# Sequence changes in a nanobody against a Rhodobacterales acyl carrier protein

The target was acyl carrier protein from Rhodobacterales: MSSIATITTSIAKVRSDLDPEWLEPDTRMRADLGLTSIDLLNVLALVTQSIGKKIMYEPLLLPEGKPRAELTIGELAAFVDDNLDAAEPDVVAM

The starting nanobody, numbered sequentially rather than by an antibody scheme, was: QVQLQESGGGLVQPGGSLRLSCAASGTPLSLYILGWYRQAPGKERELVASIFLSGRTRYAESVEGRFTISRDNVKNTLYLQMNSLKPEDTAMYYCRDYSSSSWGQGTQVTVSS

This is the structural model for those sequences.
Amino acid sequence: MSSIATITTSIAKVRSDLDPEWLEPDTRMRADLGLTSIDLLNVLALVTQSIGKKIMYEPLLLPEGKPRAELTIGELAAFVDDNLDAAEPDVVAM
Amino acid sequence: QVQLQESGGGLVQPGGSLRLSCAASGTPLSLYILGWYRQAPGKERELVASIFLSGRTRYAESVEGRFTISRDNVKNTLYLQMNSLKPEDTAMYYCRDYSSSSWGQGTQVTVSS
């Protein structure tokens, strides 16, 4: 499953009123979807659970120590992809 | 919970136009992310267009450039302007948020020469 698909699936689990087919890389999490900060943290937890690797989201959420005003699905997906090689698997085999 | 009623369908020639309406009651449409869906006979229902809380819109590739979704918060009504209609646009059209457990009656669009 791609990072985009993982993220859109995770959003739909947090917000069951959202059709994953409505969600595209340039979709804005606050302005378009009305996601709260807590909603976003829940989405990130589900993404982490789905991919099975810890990712440190602080650089994404607090660029230069400041909260970002907005986040697109594509920006999150790119961050996840860029950080997969930097994160060690939490579980080698199940 | 918002209640939605579709109207504005009809019979039209290829290349023609129609404007579908989706009247809402119960709550303001501005609180919902909404879409138009369609279902042709023997096919699965498909998302045609969506409008987000910001007013940003999305379209299925098959209708992009021809259809326009819009929202009038004063009239509490969602619209689908359909231009350059093709026979393959023939379907029952529905407005809805994704989580609704039931579909309304819809409004029939038939594009035939």

All structures and binding effects described here were predicted by computation, and none was measured.

## L53Y+R56Y+R58K

The first mutant altered the binder's CDR2, where L53 made a backbone hydrogen bond with target D32, R56 formed salt bridges with target D26 and D32, and R58 paired with target E24. Against the parent sequence, L53Y+R56Y+R58K was predicted to leave a far poorer binder. No reliable pose emerged. Removing the charge of R56 from an acidic patch was a plausible cause, although the changes were not separated.

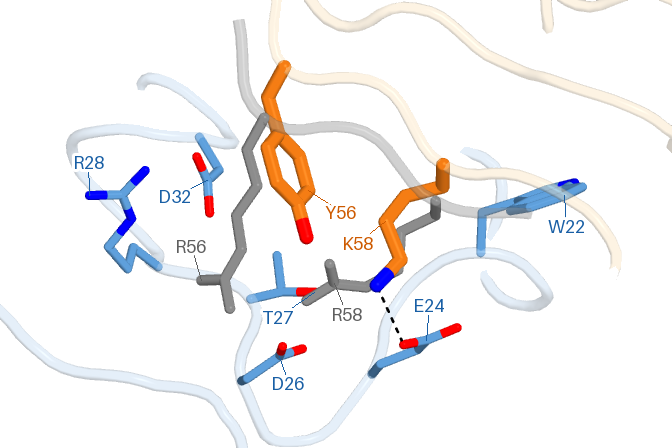
Binder changes R58K and R56Y near target E24, D26, R28 and D32, with old side chains in gray, new ones in orange and target residues in blue. Here and below, any dashes link polar atoms that lie close in one sampled model; some don't hold up in repeat predictions, and the text doesn't count them.

## R56L+R58K+Y98K

This mutant replaced the same salt-bridging arginines along with Y98 in CDR3, whose ring lay against target D17 through P20 and W22. Carrying R56L+R58K+Y98K, the nanobody was expected to bind far more weakly than the parent sequence. It could not be placed with confidence, perhaps because both the charge at 56 and the aromatic surface at 98 were gone.

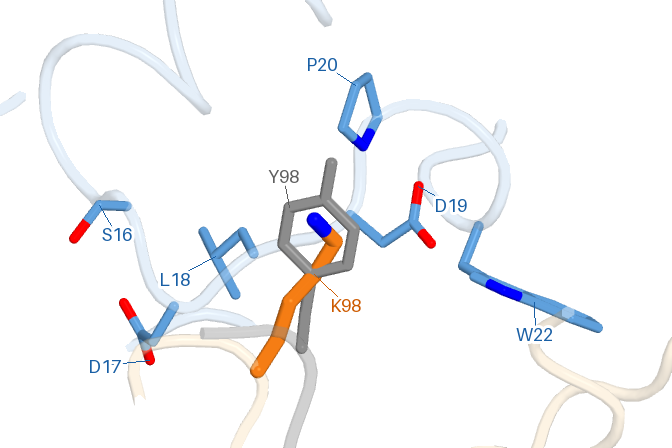
Binder change Y98K beside target S16 through P20 and W22.

## F52Y

F52Y added a hydroxyl to a CDR2 ring that rested on target W22, D32 and L33. The prediction was a worse binder. The tyrosine gained a hydrogen bond to the backbone of W22 and stayed against D32 and L33, but its packing with W22 was lost. In this setting, the polar bond apparently did not repay that loss.

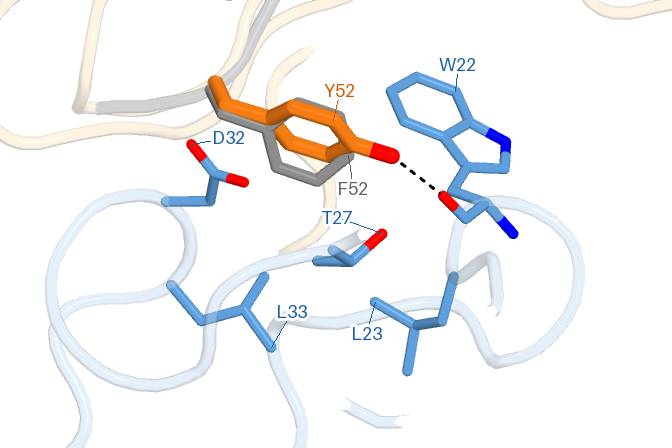
Binder change F52Y among target W22, T27, D32 and L33.

## Y98A

Y98A removed the CDR3 ring that covered target D17 through P20 and W22. Its computed effect on binding was unfavorable. Alanine only grazed D17 and L18, which suggested that a broad contact had been given up with nothing in exchange.

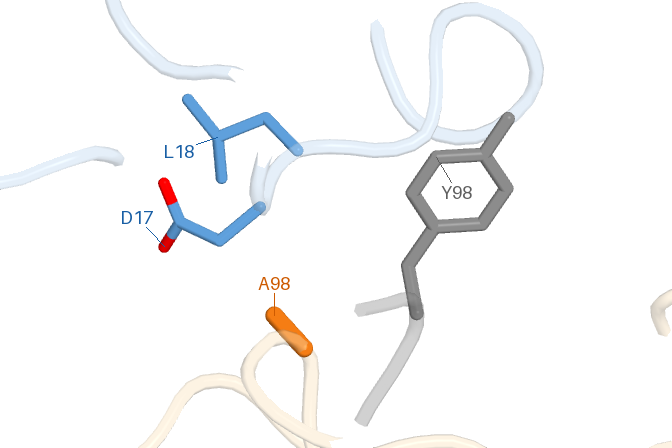
Binder change Y98A near target D17 and L18, with the old binder laid onto the new pose.

## I33L

Binder I33, in CDR1, sat against the hydrophobic target residues L18, W22 and L33 and was changed to leucine. The modelled interaction lost strength against the parent sequence, and no dependable pose was found. Because the two side chains match in size and are similarly hydrophobic, the position of the branch probably mattered.

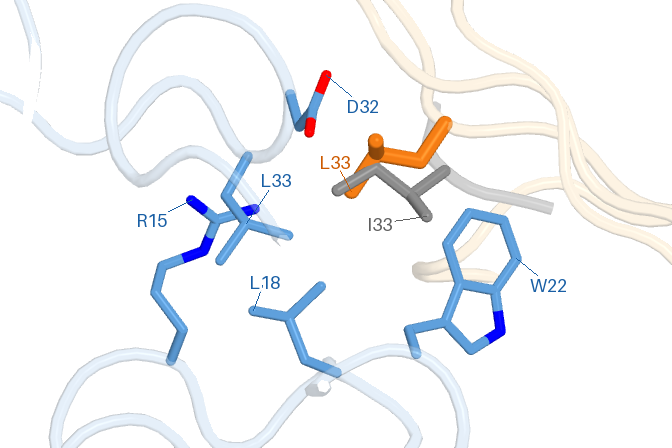
Binder change I33L facing target L18, W22 and L33.

## F52M+L53P+R56P

These CDR2 changes replaced the F52 ring on target W22, D32 and L33, the L53 residue whose backbone bonded to D32, and the R56 side chain that bridged D26 and D32. Together they were predicted to leave a far poorer binder, so the starting sequence remained the parent. The binding mode was uncertain. Prolines lack an amide hydrogen and restrict the backbone, so loop distortion may have compounded the loss of a ring and a charge.

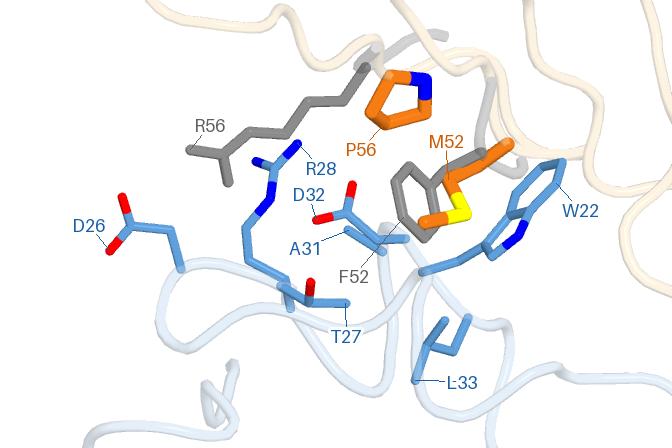
Binder changes F52M and R56P near target W22, D26, D32 and L33.

## I33V+F52Y+Y98G

This mutant changed a residue in each CDR. I33, F52 and Y98 all touched target W22, with I33 also reaching target L18 and L33, F52 reaching D32 and L33, and Y98 covering D17 through P20. Carrying I33V+F52Y+Y98G, the nanobody was expected to bind more strongly, and it became the parent sequence.

V33 kept the contacts of isoleucine, and G98 made a backbone hydrogen bond with target D17, while binder R58 lost its salt bridge to target E24. Y52 now both bonded to the W22 backbone and lay against that residue. Since F52Y alone had been unfavorable, smaller side chains around W22 may have let the tyrosine settle, but the gain could be assigned only to the combination.

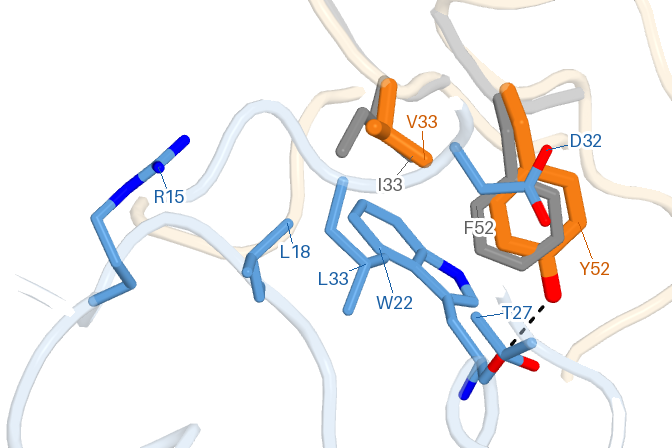
Binder changes F52Y and I33V around target L18, W22, D32 and L33.

## G98V

G98V placed a branched side chain on the CDR3 glycine that bonded to the backbone of target D17. The computed result was a worse binder. Valine rested against D17 without that hydrogen bond, although binder R58 regained its bridge to target E24. The backbone bond may have depended on the flexibility of glycine.

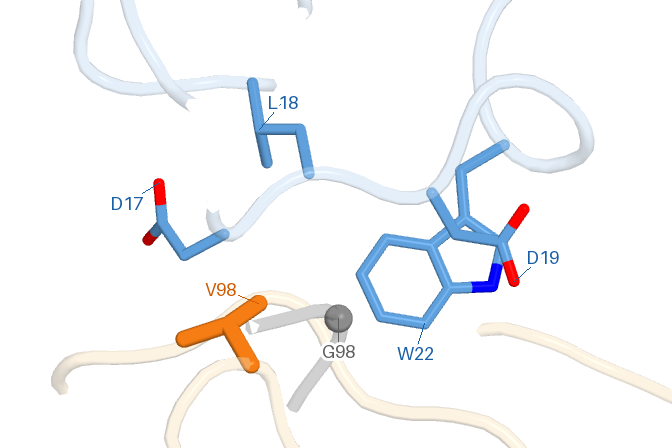
Binder change G98V beside target D17, L18, D19 and W22.

## S54D+R56K+D97Y

Of the residues changed here, S54 in CDR2 hydrogen-bonded to target R28, A31 and D32, R56 bridged target D26 and D32, and D97 in CDR3 only brushed target D17 and W22. The predicted effect was strongly unfavorable, and no convincing complex emerged. A carboxylate at 54 could have been repelled by D32, though the accompanying changes may also have contributed.

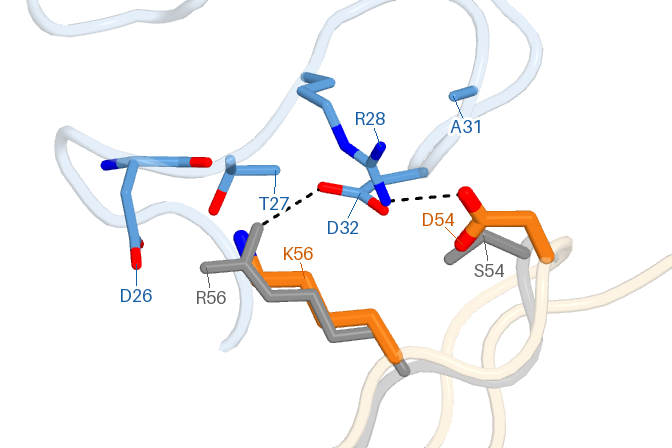
Binder changes R56K and S54D near target D26, R28, A31 and D32.

## R96P

R96P replaced a CDR3 arginine that made only glancing contact with target W22. The modelled interaction lost strength against the parent sequence. Proline made no lasting contact with the target. Elsewhere, binder Y52 lost its packing on W22, and binder R58 exchanged target D26 for E24, suggesting that a constraint on CDR3 had shifted the wider interface.

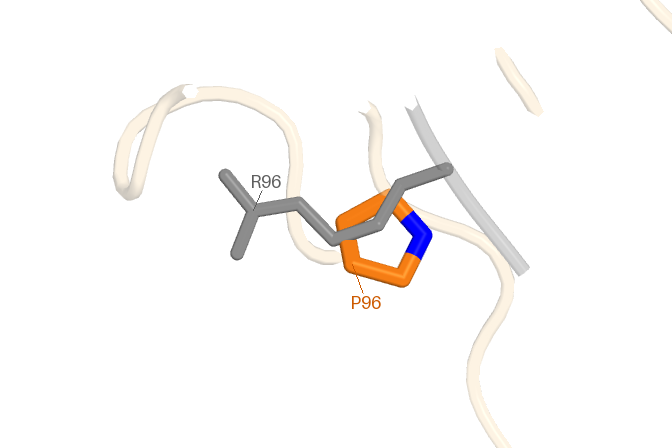
Binder change R96P, with no target residue close enough to be drawn.

## R58K

R58K kept the positive charge at a CDR2 position that lay against target E24 and formed a salt bridge with D26. The change was predicted to leave a better binder and was carried forward. Lysine bridged both E24 and D26, while binder S50 gained a hydrogen bond to target W22 and binder L47 lost its packing there. The shorter side chain seemed better placed between the carboxylates, which made it a less likely cause of the earlier losses in mutants that contained it.

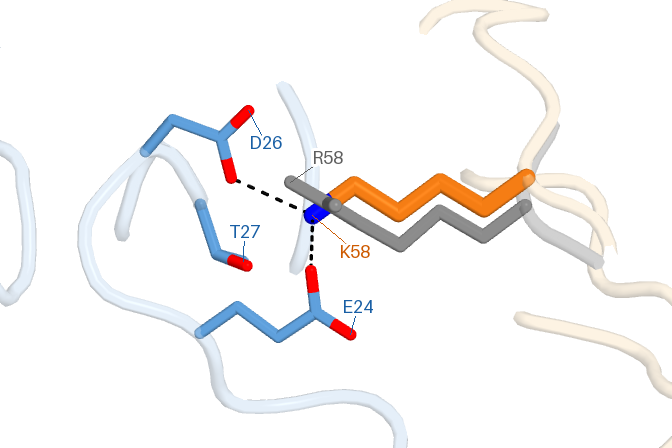
Binder change R58K beside target E24, D26 and T27.

## Y32H

Y32H altered a CDR1 residue that had no persistent contact with the target. Carrying it, the nanobody was expected to bind more strongly, and this mutant became the parent sequence. Histidine made no steady contact either. However, binder R96 now lay against target D19, Y52 reached target T27, and L47 returned to target W22 as the S50 hydrogen bond disappeared. The benefit was presumably indirect, by a route the contacts did not reveal.

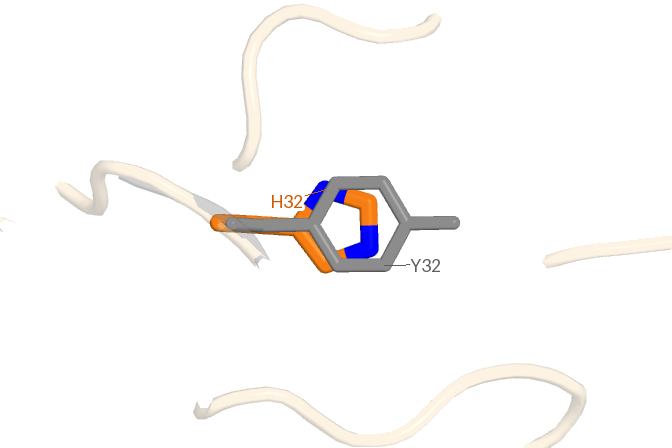
Binder change Y32H, with no target residue near enough to be shown.

## V33F+S54Q+G98M

This mutant enlarged V33, which sat on target L18, W22 and L33, S54, which bonded to target R28, A31 and D32, and G98, which by now only skimmed target S16, D17, D19 and W22. The prediction was a far worse binder. The nanobody adopted a different pose, with F33 on target T27, D32 and L33, Q54 bonded to target D26, and M98 making a backbone hydrogen bond with target R15. The previous arrangement probably could not accommodate the combined bulk.

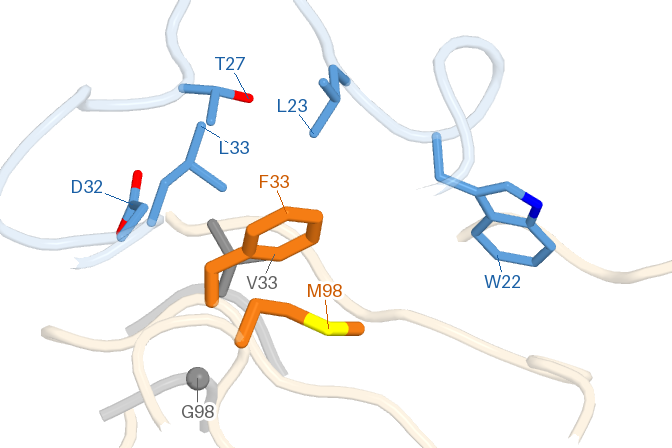
Binder changes V33F and G98M with target W22, T27, D32 and L33, the old binder laid onto the new pose.

## L53E

L53E introduced a negative charge at the CDR2 position that bonded to target D32 through its backbone. The computed effect on binding was unfavorable. The backbone bond survived, but binder R96 lost its packing and salt bridge with target D19, and L47 left target W22. Gains between binder S50 and W22 and between binder K58 and target E24 evidently did not compensate. Repulsion from the acidic surface may have driven the rearrangement.

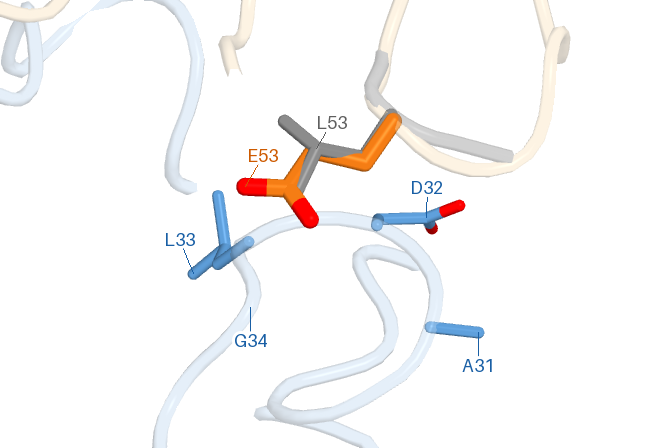
Binder change L53E alongside target A31 through G34.

## S54Y

S54Y put an aromatic ring in place of the small CDR2 serine that hydrogen-bonded to target R28, D32 and the backbone of A31. The modelled interaction lost a great deal of strength against the parent sequence. Tyrosine still touched A31 but made none of those bonds. Binder V33 also lost target L18 and L33, and L47 lost target W22, as though the ring had pushed the surfaces apart.

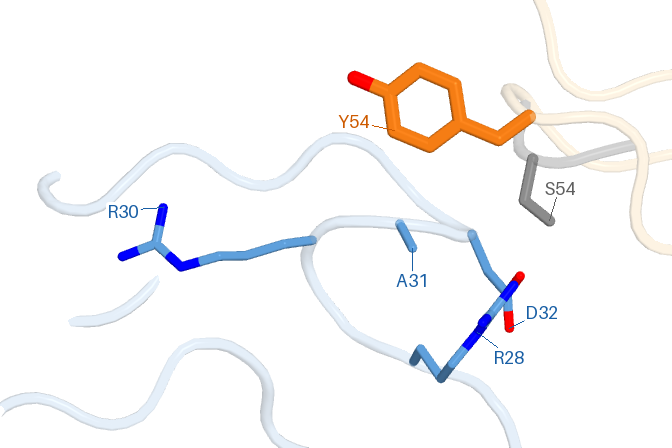
Binder change S54Y near target R28, R30, A31 and D32.

## L53T+R96K+G98N

These changes affected L53, with its backbone bond to target D32, R96, with its salt bridge to target D19, and G98, which lightly touched the same target loop as R96. Together they were predicted to leave a far poorer binder, for which no trustworthy pose was obtained. A shorter reach at 96 or crowding at 98 was conceivable, but no single change could be blamed.

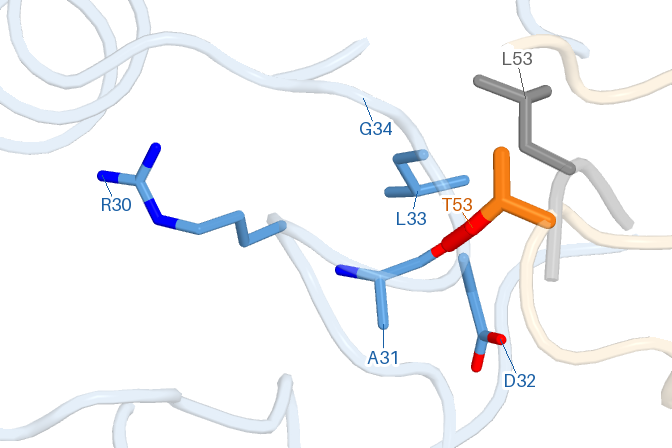
Binder change L53T alongside target R30 through G34.

## G35F

G35F added a large ring at a CDR1 position that was only just in contact with target W22. Carrying it, the nanobody was expected to bind far more weakly than the parent sequence. Phenylalanine lay against target D17 instead, while binder V33, Y37 and L47 lost contacts with target W22, D19 and E21, respectively. Glycine had probably left the room that the tryptophan needed.

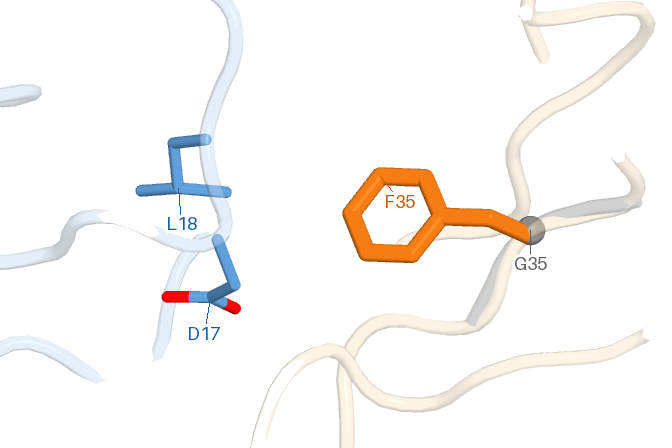
Binder change G35F near target D17 and L18, with the old binder laid onto the new pose.

## D97S

D97S removed a negative charge from a CDR3 residue at the fringe of target D17 and W22. The computed result was a worse binder. Serine only grazed W22, and the interface shifted as it had with L53E, including loss of the salt bridge between binder R96 and target D19. The direct contacts of D97 did not explain the result, but it may have helped orient its neighbor R96.

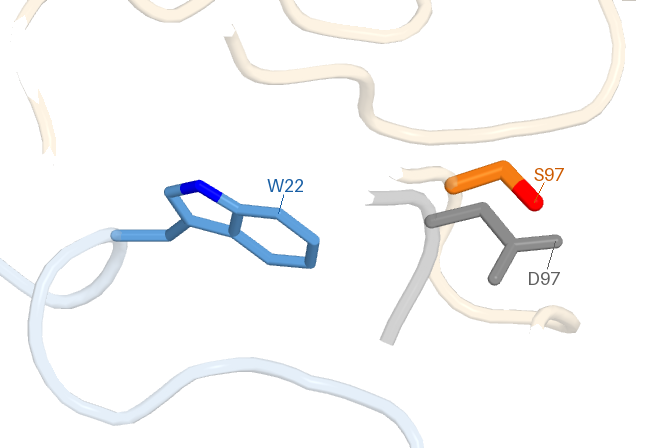
Binder change D97S near target W22.

## I33V+F52Y+Y98G+R58K+Y32H

The best design overall combined I33V+F52Y+Y98G with R58K and Y32H. It had a confidently modelled interface and was predicted to bind far better than the starting nanobody.

Its sequence was: QVQLQESGGGLVQPGGSLRLSCAASGTPLSLHVLGWYRQAPGKERELVASIYLSGRTKYAESVEGRFTISRDNVKNTLYLQMNSLKPEDTAMYYCRDGSSSSWGQGTQVTVSS

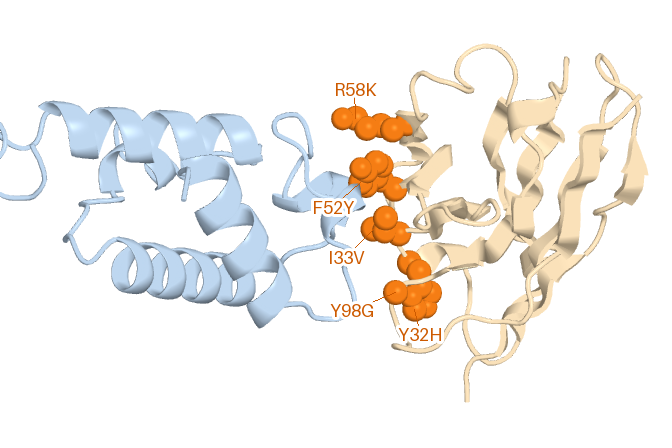
The whole final complex, with the target in pale blue, the binder in pale orange and the side chains that differ from the start as orange spheres.

The predictions favored a close hydrophobic fit around target W22, L18 and L33. The binder supplied this with a β-branched residue at 33, an aromatic ring at 52 and framework L47, while glycine at 35 appeared to leave necessary space. Valine at 33, tyrosine at 52 and glycine at 98 were favored as a set, whereas F52Y or Y98A alone was disfavored.

Around this core, the predictions favored positive side chains facing the target's acids: binder R56 at target D26 and D32, K58 at E24 and D26, and R96 at D19, which also accepted a hydrogen bond from framework Y37. A small serine at 54 and the backbone at 53 held target R28, A31 and D32 through hydrogen bonds. Histidine at binder position 32 and aspartate at 97 were preferred despite making little or no direct contact.

The predictions argued against bulky residues at binder positions 35 and 54, leucine at 33, glutamate at 53, proline at 96 and valine at 98. Every mutant that replaced R56 also fared far worse, although that position was never changed alone.